The starting design was a 121-residue nanobody (VHH) modelled against a bacterial addiction module toxin of the HicA family.

Target sequence: MKLPRDVSGRDLVKALCRDWGYRQVHQVGSHIILQTDTPQSHRISIPDHSRLRLGTFSAILRAVAQAKRVSKDDLLRSL

Starting design: QVQLVESGGGVVQPGRSLRLSCAASGFVSSITIMGWYRQAPGKQRELVARIFIRTGSKNYADSVKGRFTISRDNSKNTMYLQMNSLKPEDTAVYYCAANRVDDSGISTIHWGQGTQVTVSS

This is the structural model for those sequences.
């Protein structure tokens, strides 16, 4: 499966909050901090860049998939 | 506001089945996730099963896979948990939960009041 190359940080934040139960709790410089409390507490930092580097994007998807117990494919369908 | 009303809990013998229902009312079109959690005495609340509405994805706790099935009736805004082959270890208060996203994009989680499930011989 290939990752899209043009996802922005804000697009990712929007999808995570809309579909995956995250909320924005802080912004620290160019990083948006999201929190979720279900199924367990998890906090993640998303760079507010117009185009996420693929390595960063892949790592974020992996962390969210693990925290939410879903697949990366499920997450990609939300974007 | 979203209101969640659970029903279907009770006392049953091991090996029997129960079906829990959760009826959602209010601003239900903004619900993006629905699920069941449970809390046994002296333990933390844990996820049992969950549906991500936009994608249709479902996940289950390992301890209930193959025995419990989550489903949703879109036309009635009702979520179900079919619990088969119940074990004493399934004894807990079961909570319906829903994530709602408002017009500003803010996500909040809403909980039902819980329904007791007791599995004892």
């Amino acid at each position: 499966m290939k990752l899209p190359r043009d996802v922005s940080g804000r697009d990712l934040v929007k999808a995570l909050c809309r579909d995956w139960g995250y909320r924005q709790v802080h912004q620290v410089g160019s990083h948006i901090i999201l929190q979720t409390d279900t199924p367990q507490s998890h906090r993640i930092s998303i760079p507010d860049h117009s185009r996420l580097r693929l390595g960063t994007f892949s790592a974020i998807l992996r962390a969210v998939a693990q925290a939410k117990r879903v697949s990366k494919d499920d997450l990609l369908r939300s974007l | 506001q979203v209101q969640l009303v659970e029903s279907g809990g009770g006392v049953v013998q091991p090996g029997r089945s129960l079906r829990l229902s959760c009826a959602a009312s209010g601003f239900v079109s903004s619900i993006t996730i629905m699920g069941w959690y449970r809390q046994a005495p002296g333990k933390q609340r844990e996820l049992v099963a969950r549906i991500f509405i936009r994608t249709g994805s479902k996940n289950y706790a390992d301890s209930v896979k193959g025995r419990f099935t989550i489903s949703r009736d879109n036309s009635k805004n009702t979520m179900y948990l079919q619990m088969n082959s119940l074990k004493p270890e399934d004894t807990a208060v079961y909570y319906c939960a829903a994530n709602r996203v408002d017009d500003s994009g803010i996500s909040t989680i809403h909980w039902g009041q819980g329904t007791q499930v007791t599995v004892s011989s």

Residues are numbered sequentially along each chain, without an antibody numbering scheme. All structures and outcomes came from computational prediction, and none was confirmed by experiment.

The binder's CDR loops gathered around the target's Arg18 and Asp19, at the end of a helix, and the neighbouring Trp20. CDR2 also reached the target's stretch from Lys68 to Asp74, while binder framework residues Tyr37 and Leu47 rested on target Thr38 and Pro39. Each round made one mutation in the baseline, the best binder design up to that point.

## Round 1: Arg54→Ser

According to the model, Arg54→Ser likely diminished binding. This CDR2 arginine had formed a salt bridge with target Asp19 and lain against target Arg18, despite their shared positive charge. Serine is short and neutral, so it could not supply that bridge, although the variant's placement was too uncertain to read its contacts.

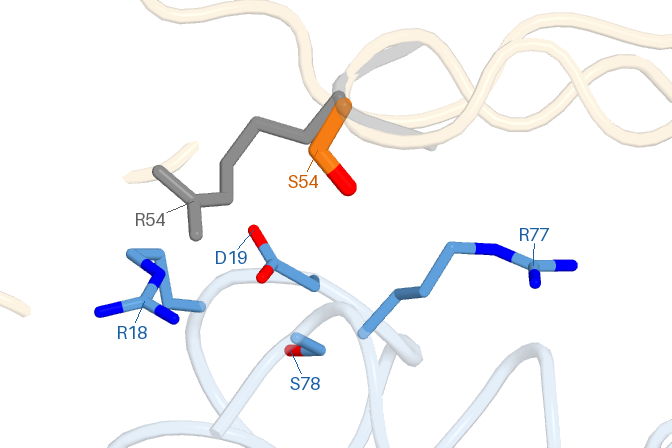
Arg54→Ser laid onto the baseline pose, with the old side chain gray, the new one orange, and target Arg18, Asp19, Arg77 and Ser78 blue. In every panel, a dashed line is a polar contact in that particular model; the text follows the consensus of the predictions, so the two can differ.

## Round 2: Arg54→Trp

In the Arg54→Trp variant, the predicted interaction was weakened. Again the model settled on no reliable arrangement. A large aromatic ring apparently could not stand in for a flexible, charged side chain, and Arg54 stayed.

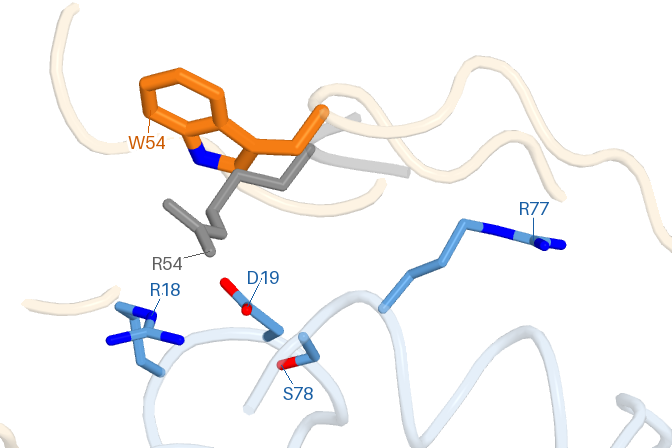
Arg54→Trp laid onto the baseline pose, near target Arg18 and Asp19.

## Round 3: Phe52→Val

Introducing Phe52→Val was predicted to raise binding, and the variant became the baseline. In CDR2, phenylalanine had touched target Trp20 and Val70, whereas valine touched target Asp19 and Trp20.

Its neighbours adjusted too. Binder Asn59 gained contact with target Val70 and a hydrogen bond to target Asp74, binder Thr55 traded target Trp20 for Arg77, and binder Arg50 no longer sat near the like charge of target Lys68. The smaller side chain may have let the whole loop settle more comfortably.

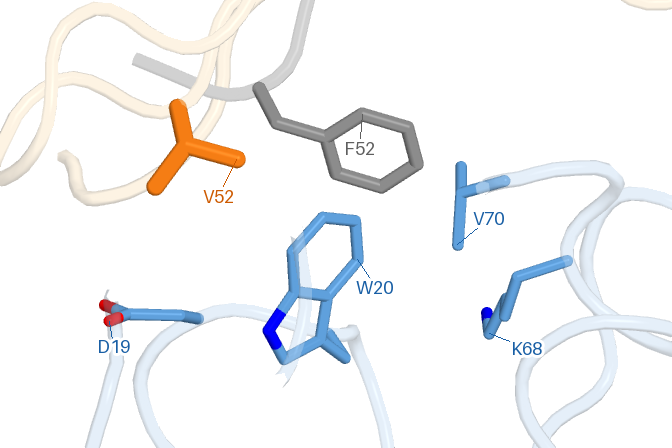
Phe52→Val beside target Asp19, Trp20, Lys68 and Val70.

## Round 4: Thr32→Trp

The model indicated that Thr32→Trp likely diminished binding sharply. This CDR1 threonine had nestled against target Arg18 and hydrogen-bonded to its backbone. The variant could not be placed with confidence, perhaps because such a close approach left no room for an indole ring.

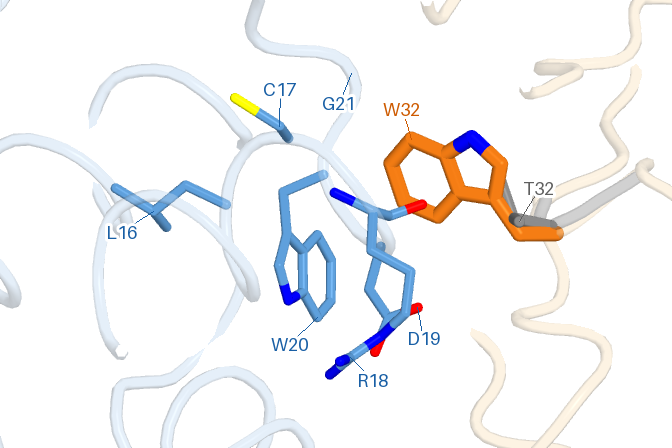
Thr32→Trp laid onto the baseline pose, along target Leu16 through Gly21.

## Round 5: Val101→Phe

With Val101→Phe, the modelled interaction was strengthened, and the mutation was carried forward. This CDR3 valine had reached only target Arg18, but phenylalanine spread across Lys14, Cys17 and Arg18 of the target helix. Binder Ser107 also gained a hydrogen bond to the backbone of target Cys17. Lysine and arginine carry their charges on long hydrocarbon stems, which plausibly offered the ring a surface to cover.

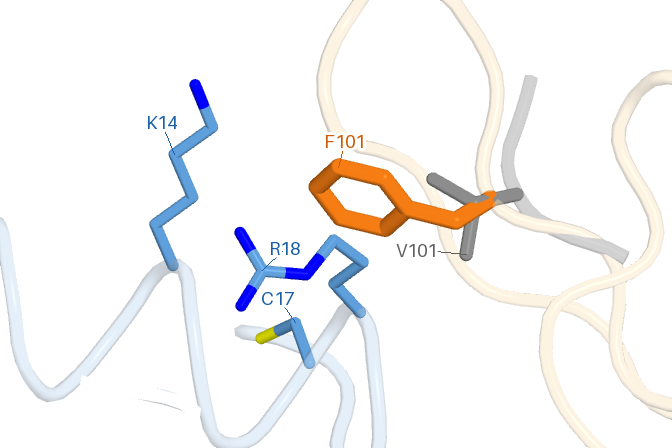
Val101→Phe beside target Lys14, Cys17 and Arg18.

## Round 6: Ile33→Val

Introducing Ile33→Val lowered predicted binding, so CDR1 kept its isoleucine. That residue had contacted target Asp19 and Trp20, while valine, one carbon smaller, reached only Asp19. Elsewhere, binder Tyr37 gained a hydrogen bond to target Thr38, and binder Arg50 moved its hydrogen bond from the backbone of target Lys68 to that of Asp19. These changes seemingly did not repay the lost hydrophobic contact.

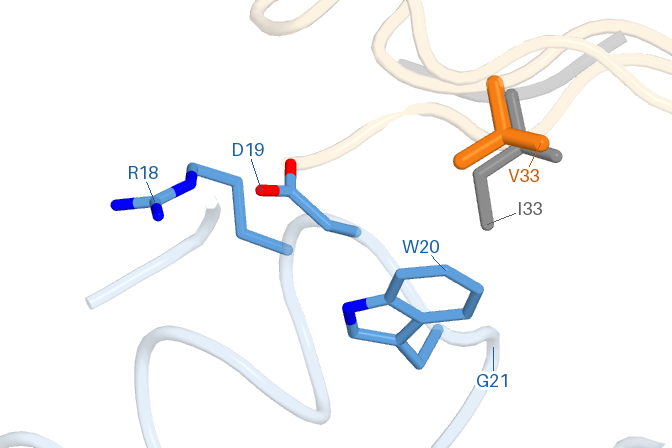
Ile33→Val beside target Asp19 and Trp20.

## Round 7: Phe101→Tyr

By the model's account, Phe101→Tyr likely enhanced binding, and it joined the baseline. Tyrosine stayed against target Cys17 and Arg18 but gave up target Lys14. A hydroxyl may suit this charged surface, though it formed no identified hydrogen bond to the target, and the contacts did not explain the gain.

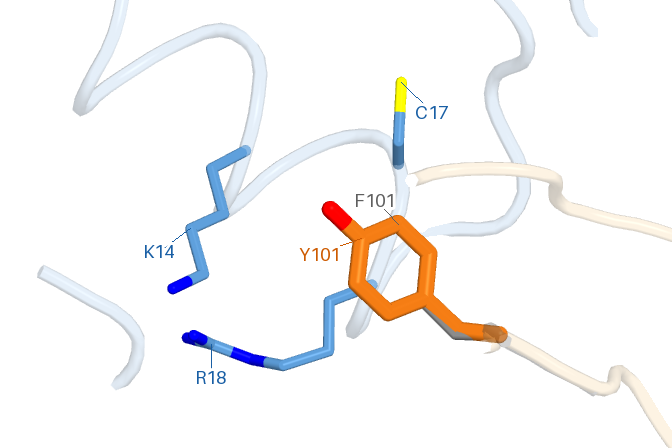
Phe101→Tyr beside target Lys14, Cys17 and Arg18.

## Round 8: Ser107→Gln

In the Ser107→Gln variant, the computed interaction was roughly preserved, and the baseline kept serine. This CDR3 residue had hydrogen-bonded to the backbone of target Cys17 and Tyr22, whereas glutamine simply leaned on target Gly21. Those bonds may have been worth little overall, since polar groups can also bond to water.

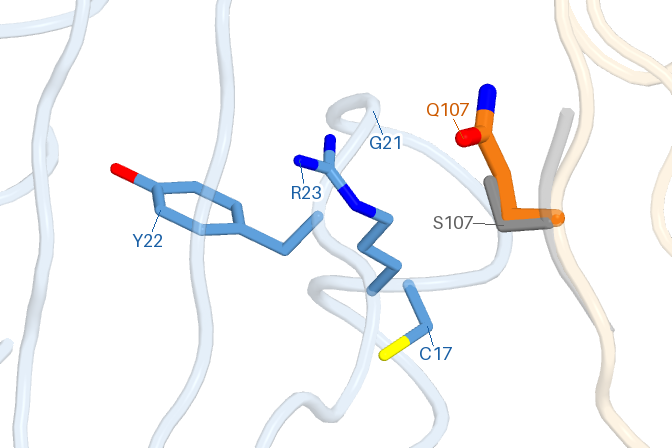
Ser107→Gln beside target Cys17, Gly21 and Tyr22.

## Round 9: Thr55→Ile

Introducing Thr55→Ile raised predicted binding, and this CDR2 mutation was kept. Threonine had touched only target Arg77. Isoleucine held that contact, added one with target Trp20, and hydrogen-bonded to Arg77 through its own backbone. Both side chains are β-branched, but the larger, nonpolar one probably covered the tryptophan better.

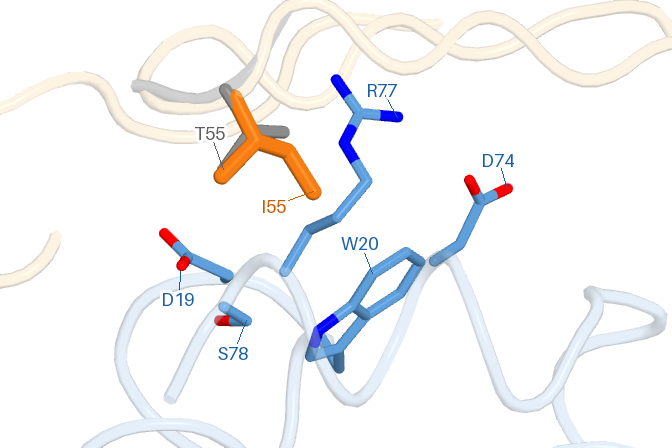
Thr55→Ile beside target Trp20 and Arg77.

## Round 10: Arg50→Ile

The model suggested that Arg50→Ile likely diminished binding. Arginine had extended from CDR2 to hydrogen-bond with the backbone of target Lys68, while isoleucine found no consistent partner. Binder Ser107 also lost some contacts, and binder Trp111 left target Thr38. The position appeared to need both reach and a hydrogen-bond donor.

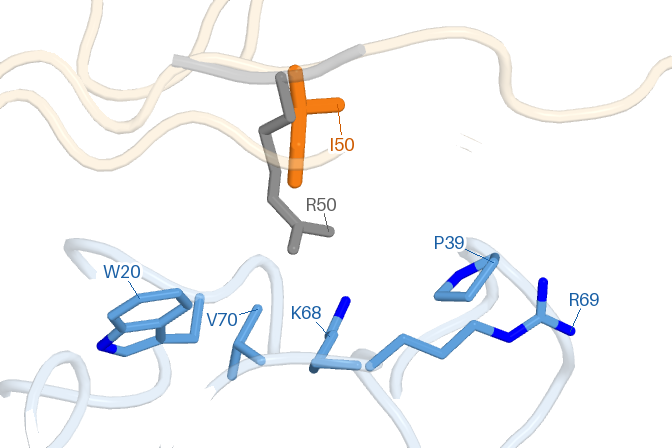
Arg50→Ile near target Lys68, Arg69 and Val70.

## Round 11: Ser57→Asp

With Ser57→Asp, the predicted interaction was weakened. This CDR2 serine had hydrogen-bonded to target Asp74. Aspartate gained a salt bridge with target Arg77 but put a negative charge beside Asp74, and binder Ile55 lost its backbone hydrogen bond and its contact with target Trp20. Repulsion and disturbed packing probably outweighed the new bridge.

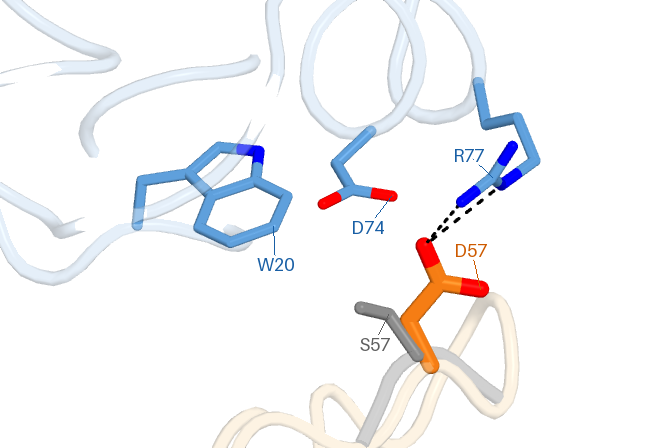
Ser57→Asp beside target Trp20, Asp74 and Arg77.

## Round 12: Arg54→His

Introducing Arg54→His was predicted to lower binding. In this baseline, arginine both bridged to target Asp19 and hydrogen-bonded to the backbone of target Ser78. Histidine made hydrogen bonds with target Arg18 and Asp19, but the salt bridge and the Ser78 bond vanished, as did binder Ile55's backbone bond. A shorter, mostly neutral side chain seemed only a partial substitute.

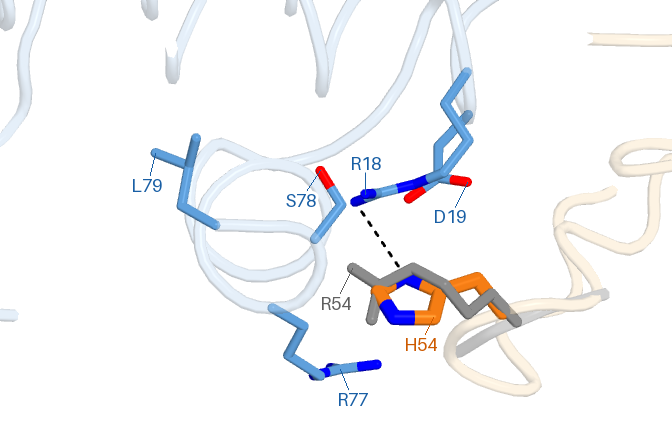
Arg54→His beside target Arg18, Asp19 and Ser78.

## Round 13: Arg54→Met

According to the model, Arg54→Met likely diminished binding greatly. Methionine lay against target Arg18 and Asp19 but made none of arginine's polar links, and binder Ile55 and Ser107 also lost hydrogen bonds. Because methionine mimics arginine's flexible stem, the result pointed to the importance of the charged tip.

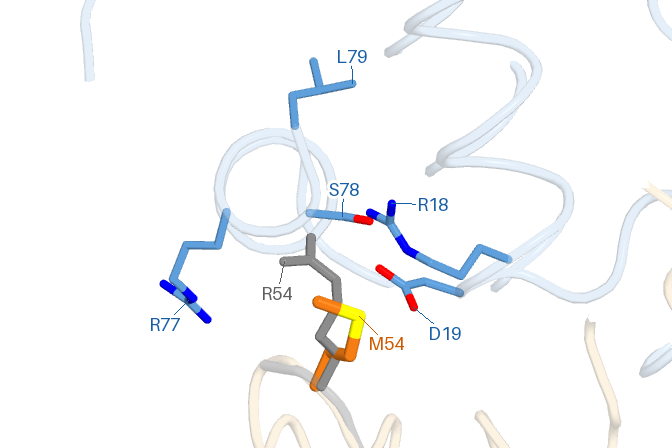
Arg54→Met beside target Arg18, Asp19 and Ser78.

## Round 14: Ser107→Ala

In the Ser107→Ala variant, the modelled interaction was essentially preserved, and the baseline stood. Alanine retained only serine's contact with target Arg23, losing the bonds to the backbone of target Cys17 and Tyr22. Removing just the hydroxyl gave cleaner evidence that those bonds were dispensable.

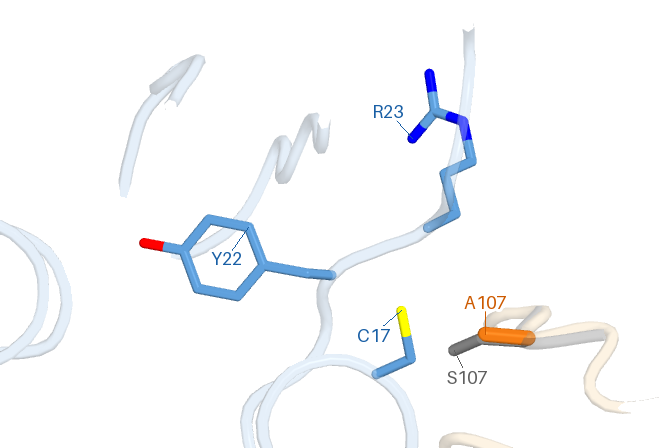
Ser107→Ala beside target Cys17, Tyr22 and Arg23.

## Round 15: Arg54→Tyr

Introducing Arg54→Tyr lowered predicted binding steeply. The binder adopted a different pose, in which tyrosine merely grazed target Thr38 and Pro39. Losing the links to target Asp19 and Ser78 while adding a rigid ring may have made the original arrangement unfavourable.

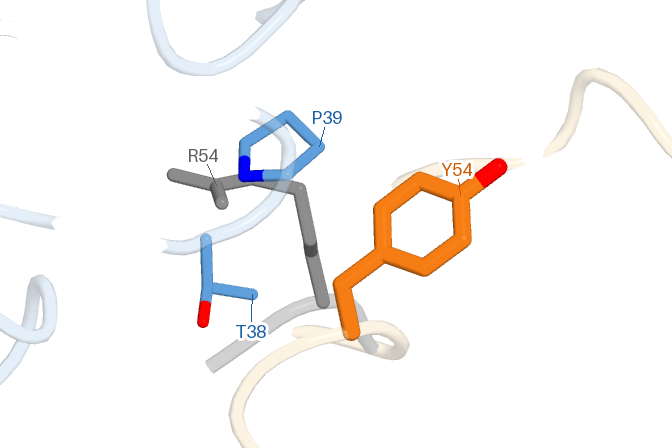
Arg54→Tyr near target Thr38 and Pro39, with the baseline binder laid onto the variant's pose.

## Round 16: Ser107→Thr

Judging by the model, Ser107→Thr likely had little effect on binding, so serine remained. Threonine kept the hydrogen bonds to the backbone of target Cys17 and Tyr22, though not the packing against target Cys17 and Arg23. The site apparently accepted an extra methyl group without benefiting from it.

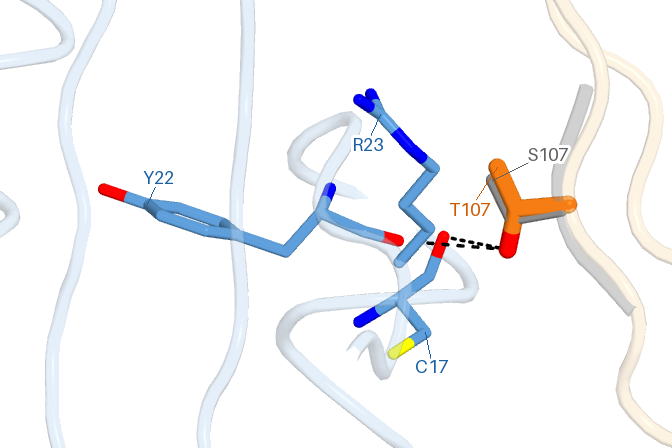
Ser107→Thr beside target Cys17, Tyr22 and Arg23.

## Round 17: Asn99→Arg

With Asn99→Arg, the computed interaction was severely weakened. This CDR3 asparagine had only brushed target Gly21, yet its replacement left no trustworthy pose. Light contact need not mean spare room, and a long, charged side chain may have crowded the interface.

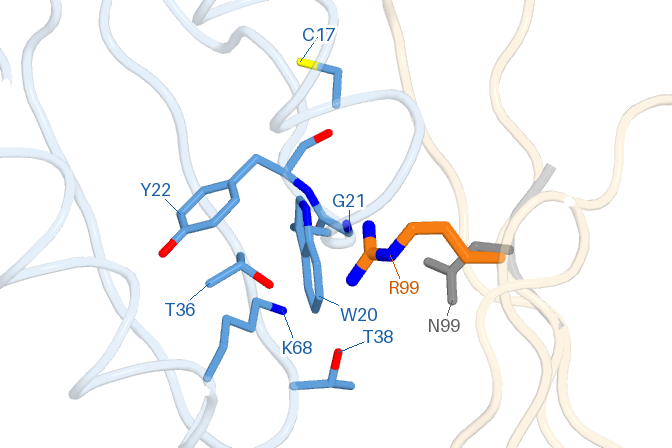
Asn99→Arg laid onto the baseline pose, near target Trp20, Gly21 and Tyr22.

## Round 18: Ser107→Phe

Introducing Ser107→Phe was predicted to lower binding substantially. Phenylalanine exchanged serine's contacts with target Cys17, Tyr22 and Arg23 for one with target Gly21, and binder Trp111 parted from target Thr38. Since alanine and glutamine had shed serine's hydrogen bonds harmlessly, the ring's rigid bulk was the likelier cause.

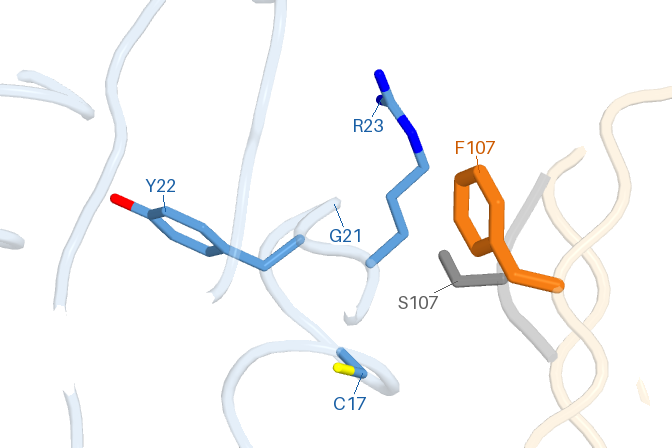
Ser107→Phe beside target Cys17, Gly21, Tyr22 and Arg23.

## The best design and what the target favoured

The best design was the baseline set in round 9, which differed from the start by Phe52→Val, Thr55→Ile and Val101→Tyr. Its predicted binding was far stronger than the starting design's, and its interface was modelled with confidence.

Final design: QVQLVESGGGVVQPGRSLRLSCAASGFVSSITIMGWYRQAPGKQRELVARIVIRIGSKNYADSVKGRFTISRDNSKNTMYLQMNSLKPEDTAVYYCAANRYDDSGISTIHWGQGTQVTVSS

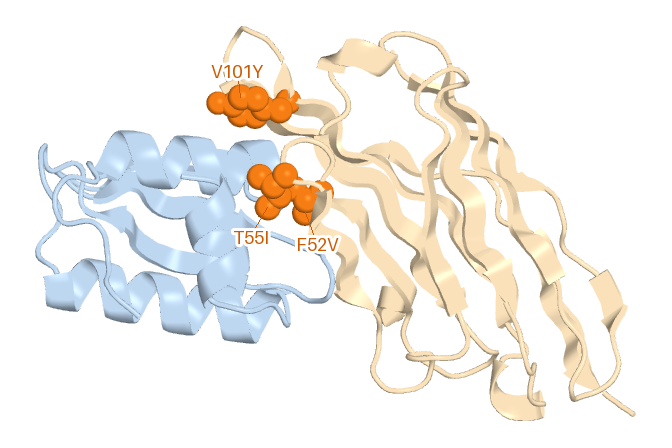
The final complex, with the target pale blue, the binder pale orange, and side chains that differ from the start as orange spheres.

The predictions favoured a binder that surrounded target Trp20 with well-sized aliphatic side chains (Ile33, Val52 and Ile55) and laid an aromatic ring at position 101, preferably tyrosine, on target Cys17 and Arg18. Among polar contacts, they favoured binder Arg54 paired with target Asp19, which no tested replacement matched. They also preferred binder Thr32 and Arg50 bonding to the target backbone, and neutral Ser57 facing target Asp74.

They disfavoured large side chains at binder positions 32, 52 and 99, shorter ones at 33 and 50, and a negative charge at 57. Binder position 107 accepted serine, alanine, threonine or glutamine about equally, but the predictions argued strongly against phenylalanine there.